# Reshaping a Nanobody Interface on a Small Helical Target

The target is a DUF465 domain-containing protein from the Rhizobium/Agrobacterium group, a short chain that may be one domain of a larger protein.

Target sequence: MVERTLEEVVVMKRRDLARLHANEMNAALFPEPERHDDAIADEEKAEIQVTVAEIRERHRQELAAWVEANS

The binder is a nanobody, a single antibody domain that reaches its target mainly through three loops, CDR1, CDR2 and CDR3. Residues in both chains are numbered sequentially from the first one shown.

Starting binder sequence: QVQLVESGGGLVRTGGSLRLSCAASGSISSDYFVKWYRQAPGLQREWIATIGLGDFVIYASSVEGRFTGSRENEETVYLYLNNLEPEDTAVYYCEVLDIDTFEDYWGQGTQVTVSS

Co-folded model of the target and the binder:
């Protein structure tokens, strides 16, 4: 279930939306602070890549809705 | 393909500063992260900084307060090394991960040497 609606997204300031998107992506890429000590292992990459792909598609839809409502 | 070029290393005295750069060119997406590492002879590679998306930058405790990472533009990331100490002597590497393809790229490294 998505935590927010497109209606909520389109009223955000563009800068705040960009920050929200970056924060969500960073959390998916770096879920635990301890994982900074080396490169992401190959088996971890496959799992993270699926999650990242889902998040990127949602972000694309949100940005498209935002642009439509604000242009 | 993506080509990754590190530069900016050199010889400086204790207390000096350097700016390292990590430049990615070619077919990289607009979104990628950069991690910086260093390796001194005979030691294991040490993570020192992560420059993620947006304003996300985190540092290893050994360098926090002295090193600053920033994204210059979509192709180039900098790591500013300040108040350098002899213990900072190492080859510095950047790792770039393209978030669309999950392809991982590594530079050849740039030598930083800090003299007393």
């Amino acid at each position: 279930m998505v935590e927010r609606t497109l209606e909520e997204v389109v009223v955000m300031k563009r800068r705040d939306l960009a920050r929200l998107h970056a924060n969500e992506m960073n959390a998916a890429l770096f879920p635990e602070p301890e994982r900074h000590d080396d490169a992401i292992a190959d088996e971890e990459k496959a799992e993270i890549q699926v999650t990242v792909a889902e998040i990127r598609e949602r972000h694309r839809q949100e940005l498209a809705a935002w642009v439509e409502a604000n242009s | 393909q993506v080509q990754l070029v590190e530069s900016g290393g050199g010889l400086v005295r204790t207390g000096g500063s350097l700016r390292l750069s990590c430049a990615a060119s070619g077919s990289i997406s607009s979104d990628y992260f950069v991690k910086w590492y260093r390796q001194a002879p005979g030691l294991q590679r040490e993570w020192i900084a992560t420059i993620g998306l947006g304003d996300f930058v985190i540092y290893a405790s050994s360098v926090e307060g002295r090193f600053t990472g920033s994204r210059e533009n979509e192709e180039t990331v900098y790591l500013y090394l300040n108040n350098l100490e002899p213990e900072d002597t190492a080859v510095y590497y950047c790792e770039v991960l393209d978030i669309d393809t999950f392809e991982d790229y590594w530079g050849q490294g740039t030598q930083v040497t800090v003299s007393s």

The structures and the outcomes below are all computed by structure prediction; no assay has measured any of this binding.

The site lies mostly on helices, with a loop between them. One helical stretch offers Ala18, Arg19, Ala22, Met25, Asn26 and Leu29; another offers Lys45, Ile48, Gln49, Val52 and Arg56. The loop adds Phe30, Pro33 and His36. The surface is therefore a greasy strip with charged residues around it.

In the starting model, CDR1 and CDR2 of the binder gather around the target's Phe30, with Leu53 in CDR2 reaching Ala22 and Met25. In CDR3, Ile99 and Phe102 cover apolar side chains of the helices, while Asp100 pairs with Arg56. Each mutant below is compared with the working design, meaning the best design so far.

## 1. Leucine 53 to lysine

This mutant changes one CDR2 residue, leucine 53 to lysine. Predicted affinity for the variant goes down, and the working design stays as it was.

Leu53 rests against the target's Ala22 and Met25, and its backbone hydrogen-bonds to Asn26. With lysine, the model no longer settles on a reliable placement, so the new contacts cannot be read. A likely reason for the loss is that a charged side chain suits an apolar patch poorly.

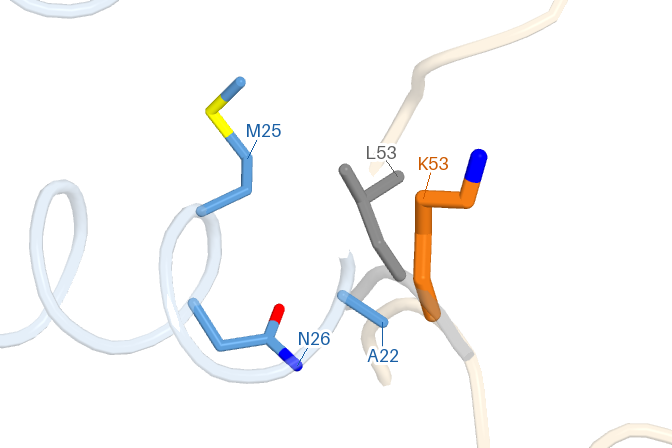
Leucine 53 to lysine, with the old side chain in gray, the new one in orange and the target's Ala22, Met25 and Asn26 in blue. In every panel, a dashed line is a polar contact in that particular model; the discussion ignores those that don't recur across predictions.

## 2. Phenylalanine 56 to glutamine, with phenylalanine 102 to asparagine

Two aromatic residues are replaced by polar amides: phenylalanine 56 to glutamine in CDR2 and phenylalanine 102 to asparagine in CDR3. Flag on the pair: a large predicted loss of affinity. The working design is kept.

Phe56 sits on the target's Asn26 and Phe30. Phe102 covers a wider area, touching Leu29, Lys45, Ile48, Gln49 and Val52. The mutant has no dependable modelled pose. Both replacements give up aromatic, apolar surface where the target is largely apolar, which probably contributes, but the pair does not show which one costs more.

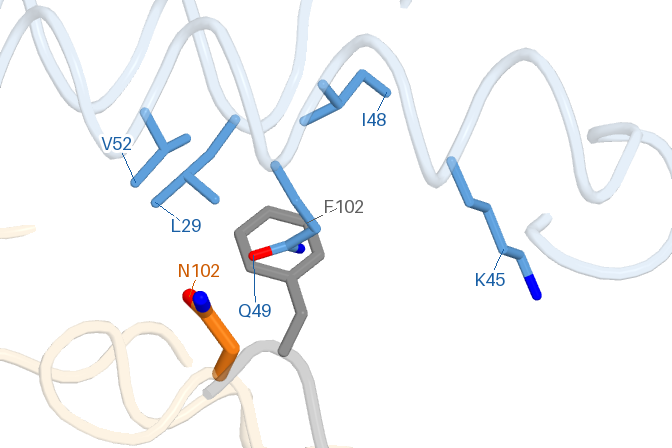
Phenylalanine 102 to asparagine, shown with the target's Leu29, Lys45, Ile48, Gln49 and Val52.

## 3. Glycine 54 to methionine

Here glycine 54, in CDR2, becomes methionine. Introducing it into the binder keeps the predicted affinity for the target about the same, so the working design does not change.

Gly54 has no side chain to offer and makes only marginal contact with the target's Ala22. Met54 lies against Ala18, Arg19 and Ala22, and the neighboring Asp55 of the binder gains a salt bridge with Arg19. These are extra contacts without a predicted benefit, and the contacts themselves do not explain why.

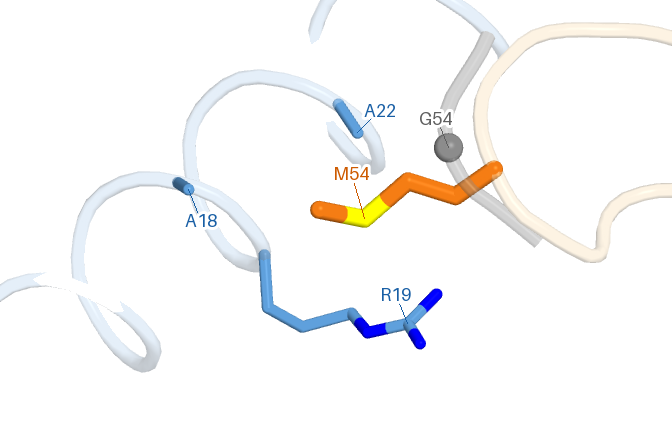
Glycine 54 to methionine, shown with the target's Ala18, Arg19 and Ala22.

## 4. Glycine 52 to proline, with leucine 53 to phenylalanine

Two adjacent CDR2 residues change: glycine 52 to proline and leucine 53 to phenylalanine. Annotation for the binder: this pair is predicted to make it bind the target worse. The working design stands.

Gly52 lightly contacts the target's Asn26 and Phe30, while Leu53 holds its place on Ala22 and Met25 with its backbone bonded to Asn26. No trustworthy pose emerges for the mutant. Phenylalanine is apolar like leucine but bulkier, and proline stiffens the chain; either could disturb a loop that fits closely, and the pair does not separate them.

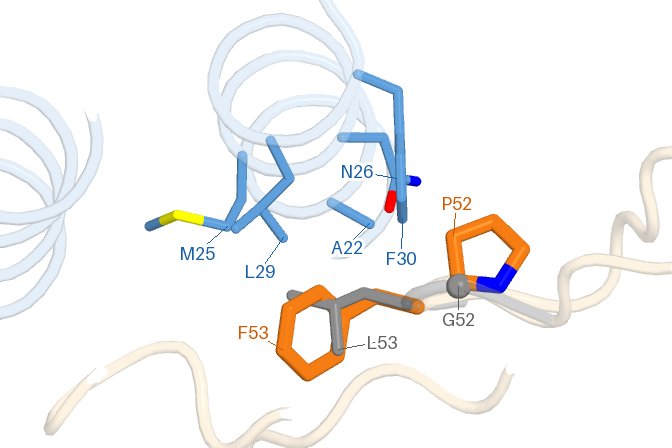
Glycine 52 to proline and leucine 53 to phenylalanine, laid onto the earlier design's pose, with the target's Ala22, Met25, Asn26, Leu29 and Phe30.

## 5. Serine 29 to glycine, with phenylalanine 33 to threonine

Both replacements fall in CDR1: serine 29 to glycine and phenylalanine 33 to threonine. When the pair is modeled, the complex with the target is predicted to be stabilized, and this mutant becomes the working design.

Residue 29 has no steady contact with the target before or after. Phe33 touches Leu29, Phe30 and Ile40 of the target, whereas Thr33 keeps only Phe30. Elsewhere, the binder's Lys35 loses its hydrogen bond to the backbone of the target's Asp38, and Trp47 no longer rests on Asp37. The predicted gain comes despite fewer contacts, so the contacts do not account for it, and credit cannot be divided between the two replacements.

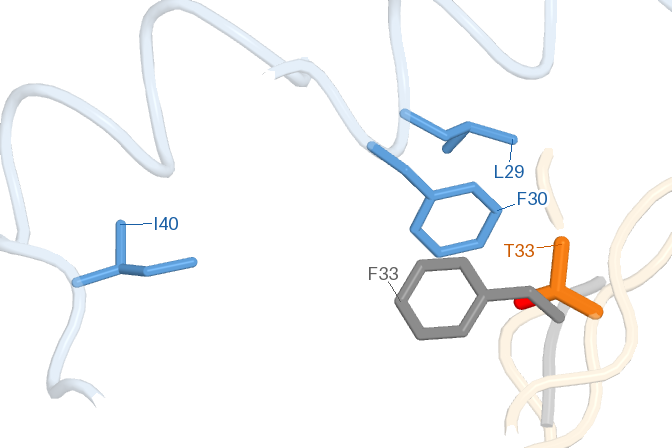
Phenylalanine 33 to threonine, shown with the target's Leu29, Phe30 and Ile40.

## 6. Threonine 33 to valine, with aspartate 100 to asparagine

The new threonine 33 in CDR1 becomes valine, and aspartate 100 in CDR3 becomes asparagine. Predicted affinity for the double variant goes down; the working design remains.

Val33 still meets the target's Phe30, as Thr33 does. At position 100 the change is larger. Asp100 forms salt bridges with Arg56 and Arg60 of the target, while Asn100, which is uncharged, keeps only a hydrogen bond to Arg56. The binder's Asp31 and Ile99 also lose their packing against Arg56. Weaker engagement of Arg56 may contribute, though valine 33 was not tested apart from it.

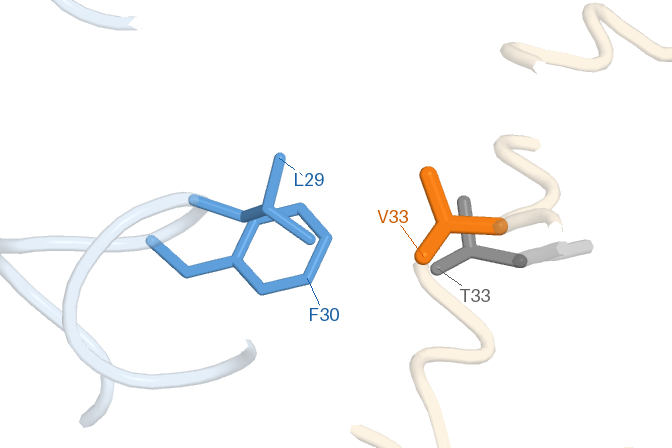
Threonine 33 to valine, shown with the target's Leu29 and Phe30.

## 7. Threonine 33 to isoleucine, with aspartate 100 to glutamate

The same two positions change again, threonine 33 to isoleucine and aspartate 100 to glutamate. Flag on this pair: a predicted loss of affinity. The working design is retained.

Ile33 stays on the target's Phe30. Glu100 keeps the negative charge and the salt bridge with Arg56, but the one with Arg60 is gone. Leu53 loses its touch on Ala22, and Ile99 its packing on Arg56. Glutamate is one carbon longer than aspartate, which may shift the surroundings; keeping the charge is evidently not enough to preserve the predicted affinity of this pair.

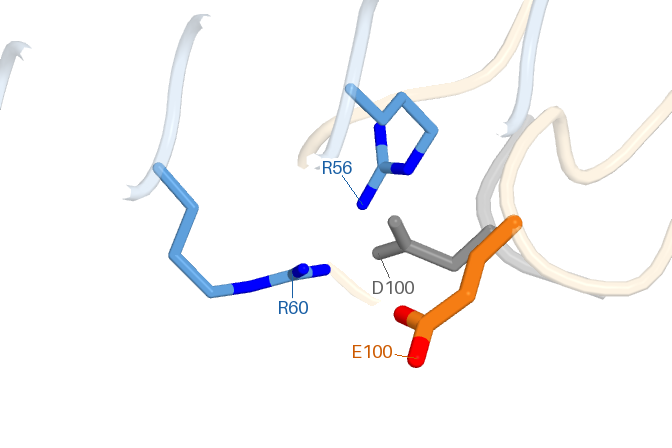
Aspartate 100 to glutamate, shown with the target's Arg56 and Arg60.

## 8. Threonine 33 to proline, with phenylalanine 102 to isoleucine

This mutant combines threonine 33 to proline in CDR1 with phenylalanine 102 to isoleucine in CDR3. Introducing both into the binder lowers its predicted affinity for the target, and the working design is unchanged.

Pro33 still rests on the target's Phe30. Phe102 covers Leu29, Ile48, Gln49 and Val52, whereas Ile102 reaches Lys45, Ile48 and Gln49, giving up Leu29 and Val52. Asp31 of the binder loses both its packing and its salt bridge with Arg56, and Ile99 loses Met25. Isoleucine is apolar but smaller than phenylalanine and not aromatic, so poorer coverage may be part of the cause.

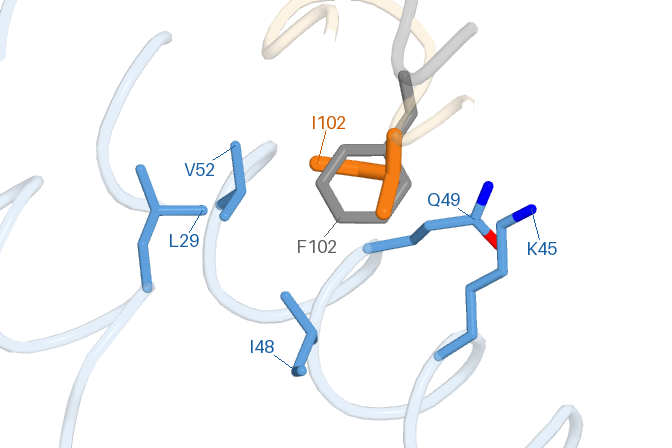
Phenylalanine 102 to isoleucine, shown with the target's Leu29, Lys45, Ile48, Gln49 and Val52.

## 9. Glycine 52 to aspartate, with aspartate 100 to glycine

A negative charge is added in CDR2 by glycine 52 to aspartate and removed from CDR3 by aspartate 100 to glycine. Annotation for the binder: the pair is predicted to make it bind the target far worse. The working design is kept.

Gly52 sits lightly beside the target's Asn26 and Phe30, and Asp100 pairs with Arg56 and Arg60. The mutant yields no pose firm enough to interpret. Glycine 100 has no side chain with which to reach the arginines, and aspartate 52 places charge near an aromatic ring; either may hurt, and the result does not tell them apart.

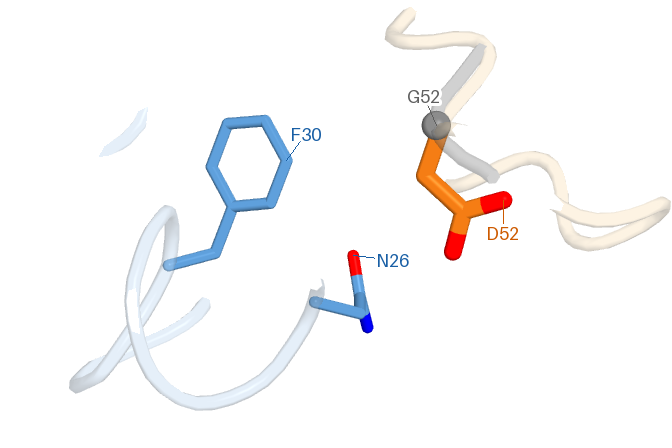
Glycine 52 to aspartate, shown with the target's Asn26 and Phe30.

## 10. Leucine 53 to arginine, with isoleucine 99 to valine

Leucine 53 in CDR2 becomes arginine and isoleucine 99 in CDR3 becomes valine. When both are modeled, the complex with the target is predicted to be strongly destabilized. The working design stays.

Leu53 contacts Ala22 and Met25 of the target, and Ile99 contacts Met25, Leu29 and Arg56. Neither new side chain has a placement that can be trusted. Valine is a mild change from isoleucine, while arginine brings charge and length to an apolar patch, so arginine is the likelier source of trouble, though this mutant alone cannot prove it.

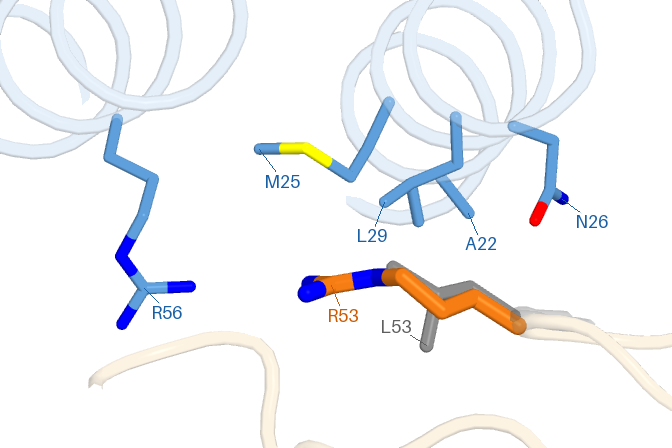
Leucine 53 to arginine, shown with the target's Ala22, Met25, Asn26, Leu29 and Arg56.

## 11. Glycine 54 to methionine

Glycine 54 to methionine returns, now in a binder that carries glycine 29 and threonine 33. Predicted affinity for the variant goes up, and it becomes the working design.

Gly54 only grazes the target's Ala22; Met54 again covers Ala18, Arg19 and Ala22. A flexible apolar side chain plausibly suits the two alanines. The same replacement made no clear difference in the starting binder, so its predicted value depends on the rest of the design, in a way the contacts do not explain.

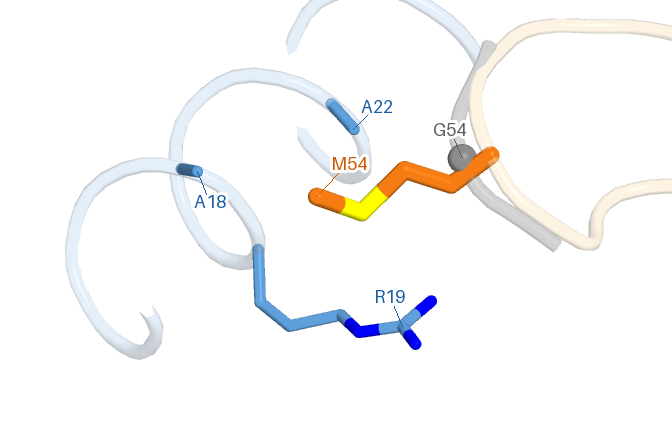
Glycine 54 to methionine in the updated design, shown with the target's Ala18, Arg19 and Ala22.

## 12. Isoleucine 99 to valine

Isoleucine 99 to valine, in CDR3, is now tried alone. Flag on this replacement: a probable no-op for predicted affinity. The working design does not change.

Ile99 touches the target's Met25, Leu29 and Arg56. Val99 keeps Leu29 and Arg56 but loses Met25, and the binder's Leu53 no longer packs on Ala22. Valine is one carbon shorter yet still apolar and branched, which probably explains why the change is tolerated.

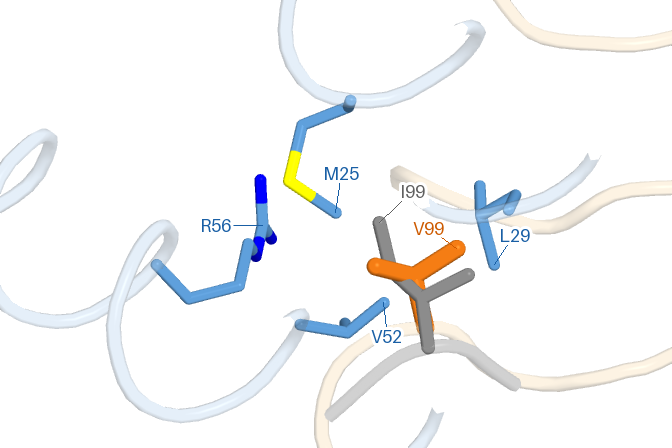
Isoleucine 99 to valine, shown with the target's Met25, Leu29, Val52 and Arg56.

## 13. Phenylalanine 56 to tyrosine, with aspartate 100 to proline

Phenylalanine 56 in CDR2 becomes tyrosine, and aspartate 100 in CDR3 becomes proline. Introducing the pair raises the binder's predicted affinity for the target, and this mutant becomes the working design.

Tyr56 keeps the contacts of Phe56, on the target's Asn26 and Phe30; it retains the aromatic ring and adds a hydroxyl. Pro100 gives up the salt bridge with Arg56 but still packs on that residue, while Asp31 loses its own packing there. The salt bridge is thus dispensable in this setting. The contacts do not show where the gain comes from, or which replacement supplies it.

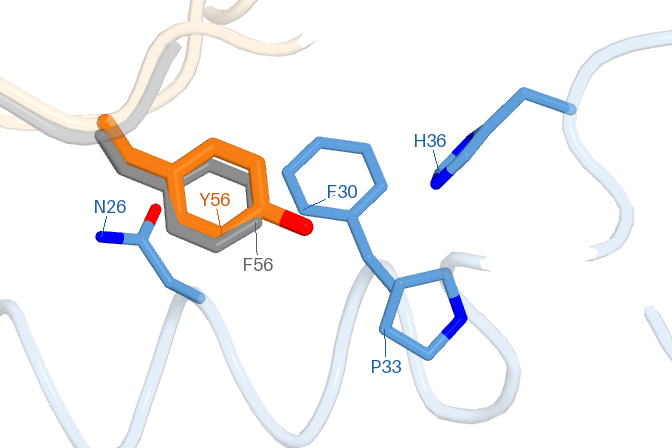
Phenylalanine 56 to tyrosine, shown with the target's Asn26, Phe30, Pro33 and His36.

## 14. Isoleucine 99 to histidine, with phenylalanine 102 to tryptophan

Two CDR3 residues change, isoleucine 99 to histidine and phenylalanine 102 to tryptophan. Annotation for the binder: the pair is predicted to make it bind the target far worse. The working design is kept.

His99 holds on to the target's Leu29 but loses Met25 and Arg56. Trp102 keeps Ile48, Gln49 and Val52 and adds Leu29. Histidine is more polar than isoleucine, a plausible handicap among apolar neighbors, but the larger tryptophan may also fit badly despite its added contact.

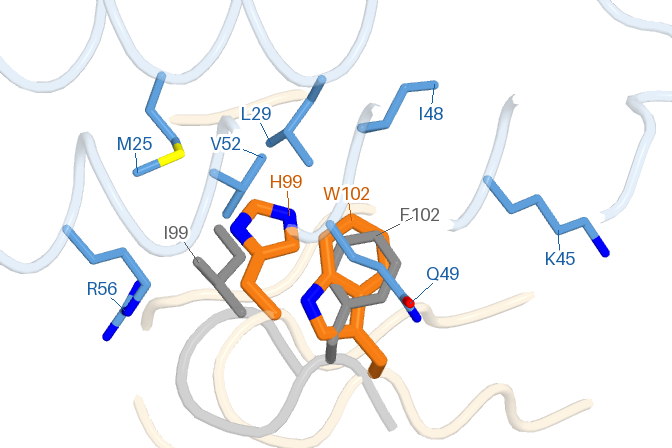
Isoleucine 99 to histidine and phenylalanine 102 to tryptophan, shown with the target's Met25, Leu29, Lys45, Ile48, Gln49, Val52 and Arg56.

## 15. Aspartate 55 to leucine

Aspartate 55, in CDR2, is replaced by leucine. When this variant is modeled, the complex with the target is predicted to be destabilized, and the working design stays.

Asp55 forms a salt bridge with the target's Arg19. Leu55 has no charge to offer and only skims that arginine. Since this is the sole replacement, the lost charge pairing is the likely reason.

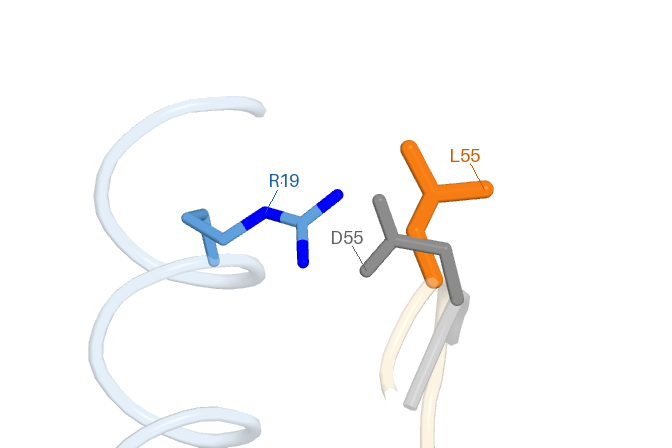
Aspartate 55 to leucine, shown with the target's Arg19.

## 16. Glutamate 95 to glutamine

Glutamate 95, in CDR3, becomes glutamine. Predicted affinity for the variant stays about the same, so the working design is not replaced.

Neither Glu95 nor Gln95 makes a steady contact with the target. Removing a charge that has no settled partner would be expected to matter little, which fits the outcome.

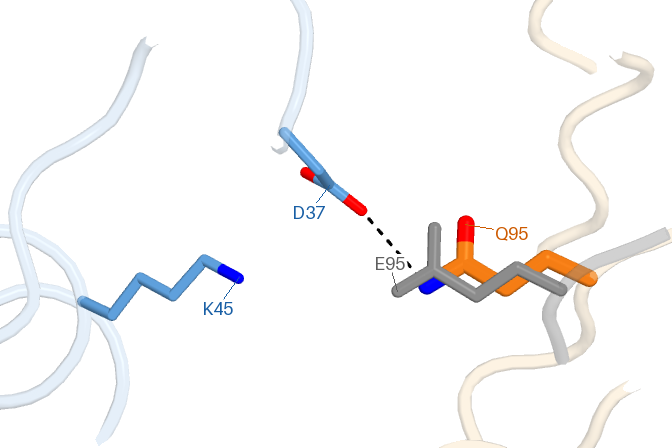
Glutamate 95 to glutamine, shown with the target's Asp37 and Lys45.

## The final design

The overall best is the mutant from section 13. It carries glycine 29, threonine 33, methionine 54, tyrosine 56 and proline 100, and is predicted to bind far better than the starting binder, with a confidently modelled interface.

Final binder sequence: QVQLVESGGGLVRTGGSLRLSCAASGSIGSDYTVKWYRQAPGLQREWIATIGLMDYVIYASSVEGRFTGSRENEETVYLYLNNLEPEDTAVYYCEVLDIPTFEDYWGQGTQVTVSS

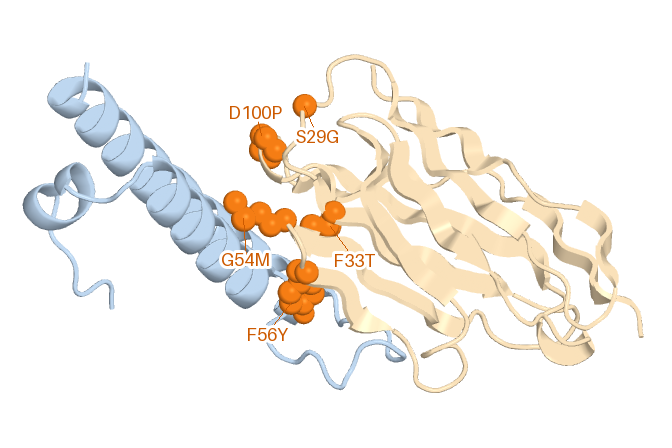
The whole final complex, with the target in pale blue, the binder in pale orange and the side chains that differ from the start as orange spheres.

## What this target wants from a binder

The predictions favor a largely apolar binding surface with a well-placed charge at its edge. In CDR2, leucine 53 belongs on the target's Ala22 and Met25. Lysine is unfavorable there by itself, and arginine and phenylalanine appear only in losing pairs. Methionine 54 extends the cover to Ala18 and Arg19, with a benefit that depends on the rest of the binder. Aspartate 55 is worth keeping to pair with Arg19. At position 56 an aromatic residue looks suitable against Asn26 and Phe30. Glycine 52 is best left alone, with the caution that its proline and aspartate variants were both tested alongside other changes.

In CDR3, position 99 favors a branched apolar side chain, isoleucine or valine, facing Leu29 and its neighbors. Phenylalanine 102 remains the favored choice over Ile48, Gln49 and Val52; asparagine, isoleucine and tryptophan all sit in weaker mutants, though never alone. Position 100 teaches restraint: a salt bridge with Arg56 looks attractive, yet proline without one belongs to the best design, while asparagine, glutamate and glycine come in losing pairs.

In CDR1, threonine 33 against Phe30 is part of a favorable pair, and valine, isoleucine and proline show no advantage in the combinations tried. The main things to avoid are charge on the Ala22 and Met25 patch, the loss of the partner for Arg19, and the assumption that more contacts must mean tighter predicted binding.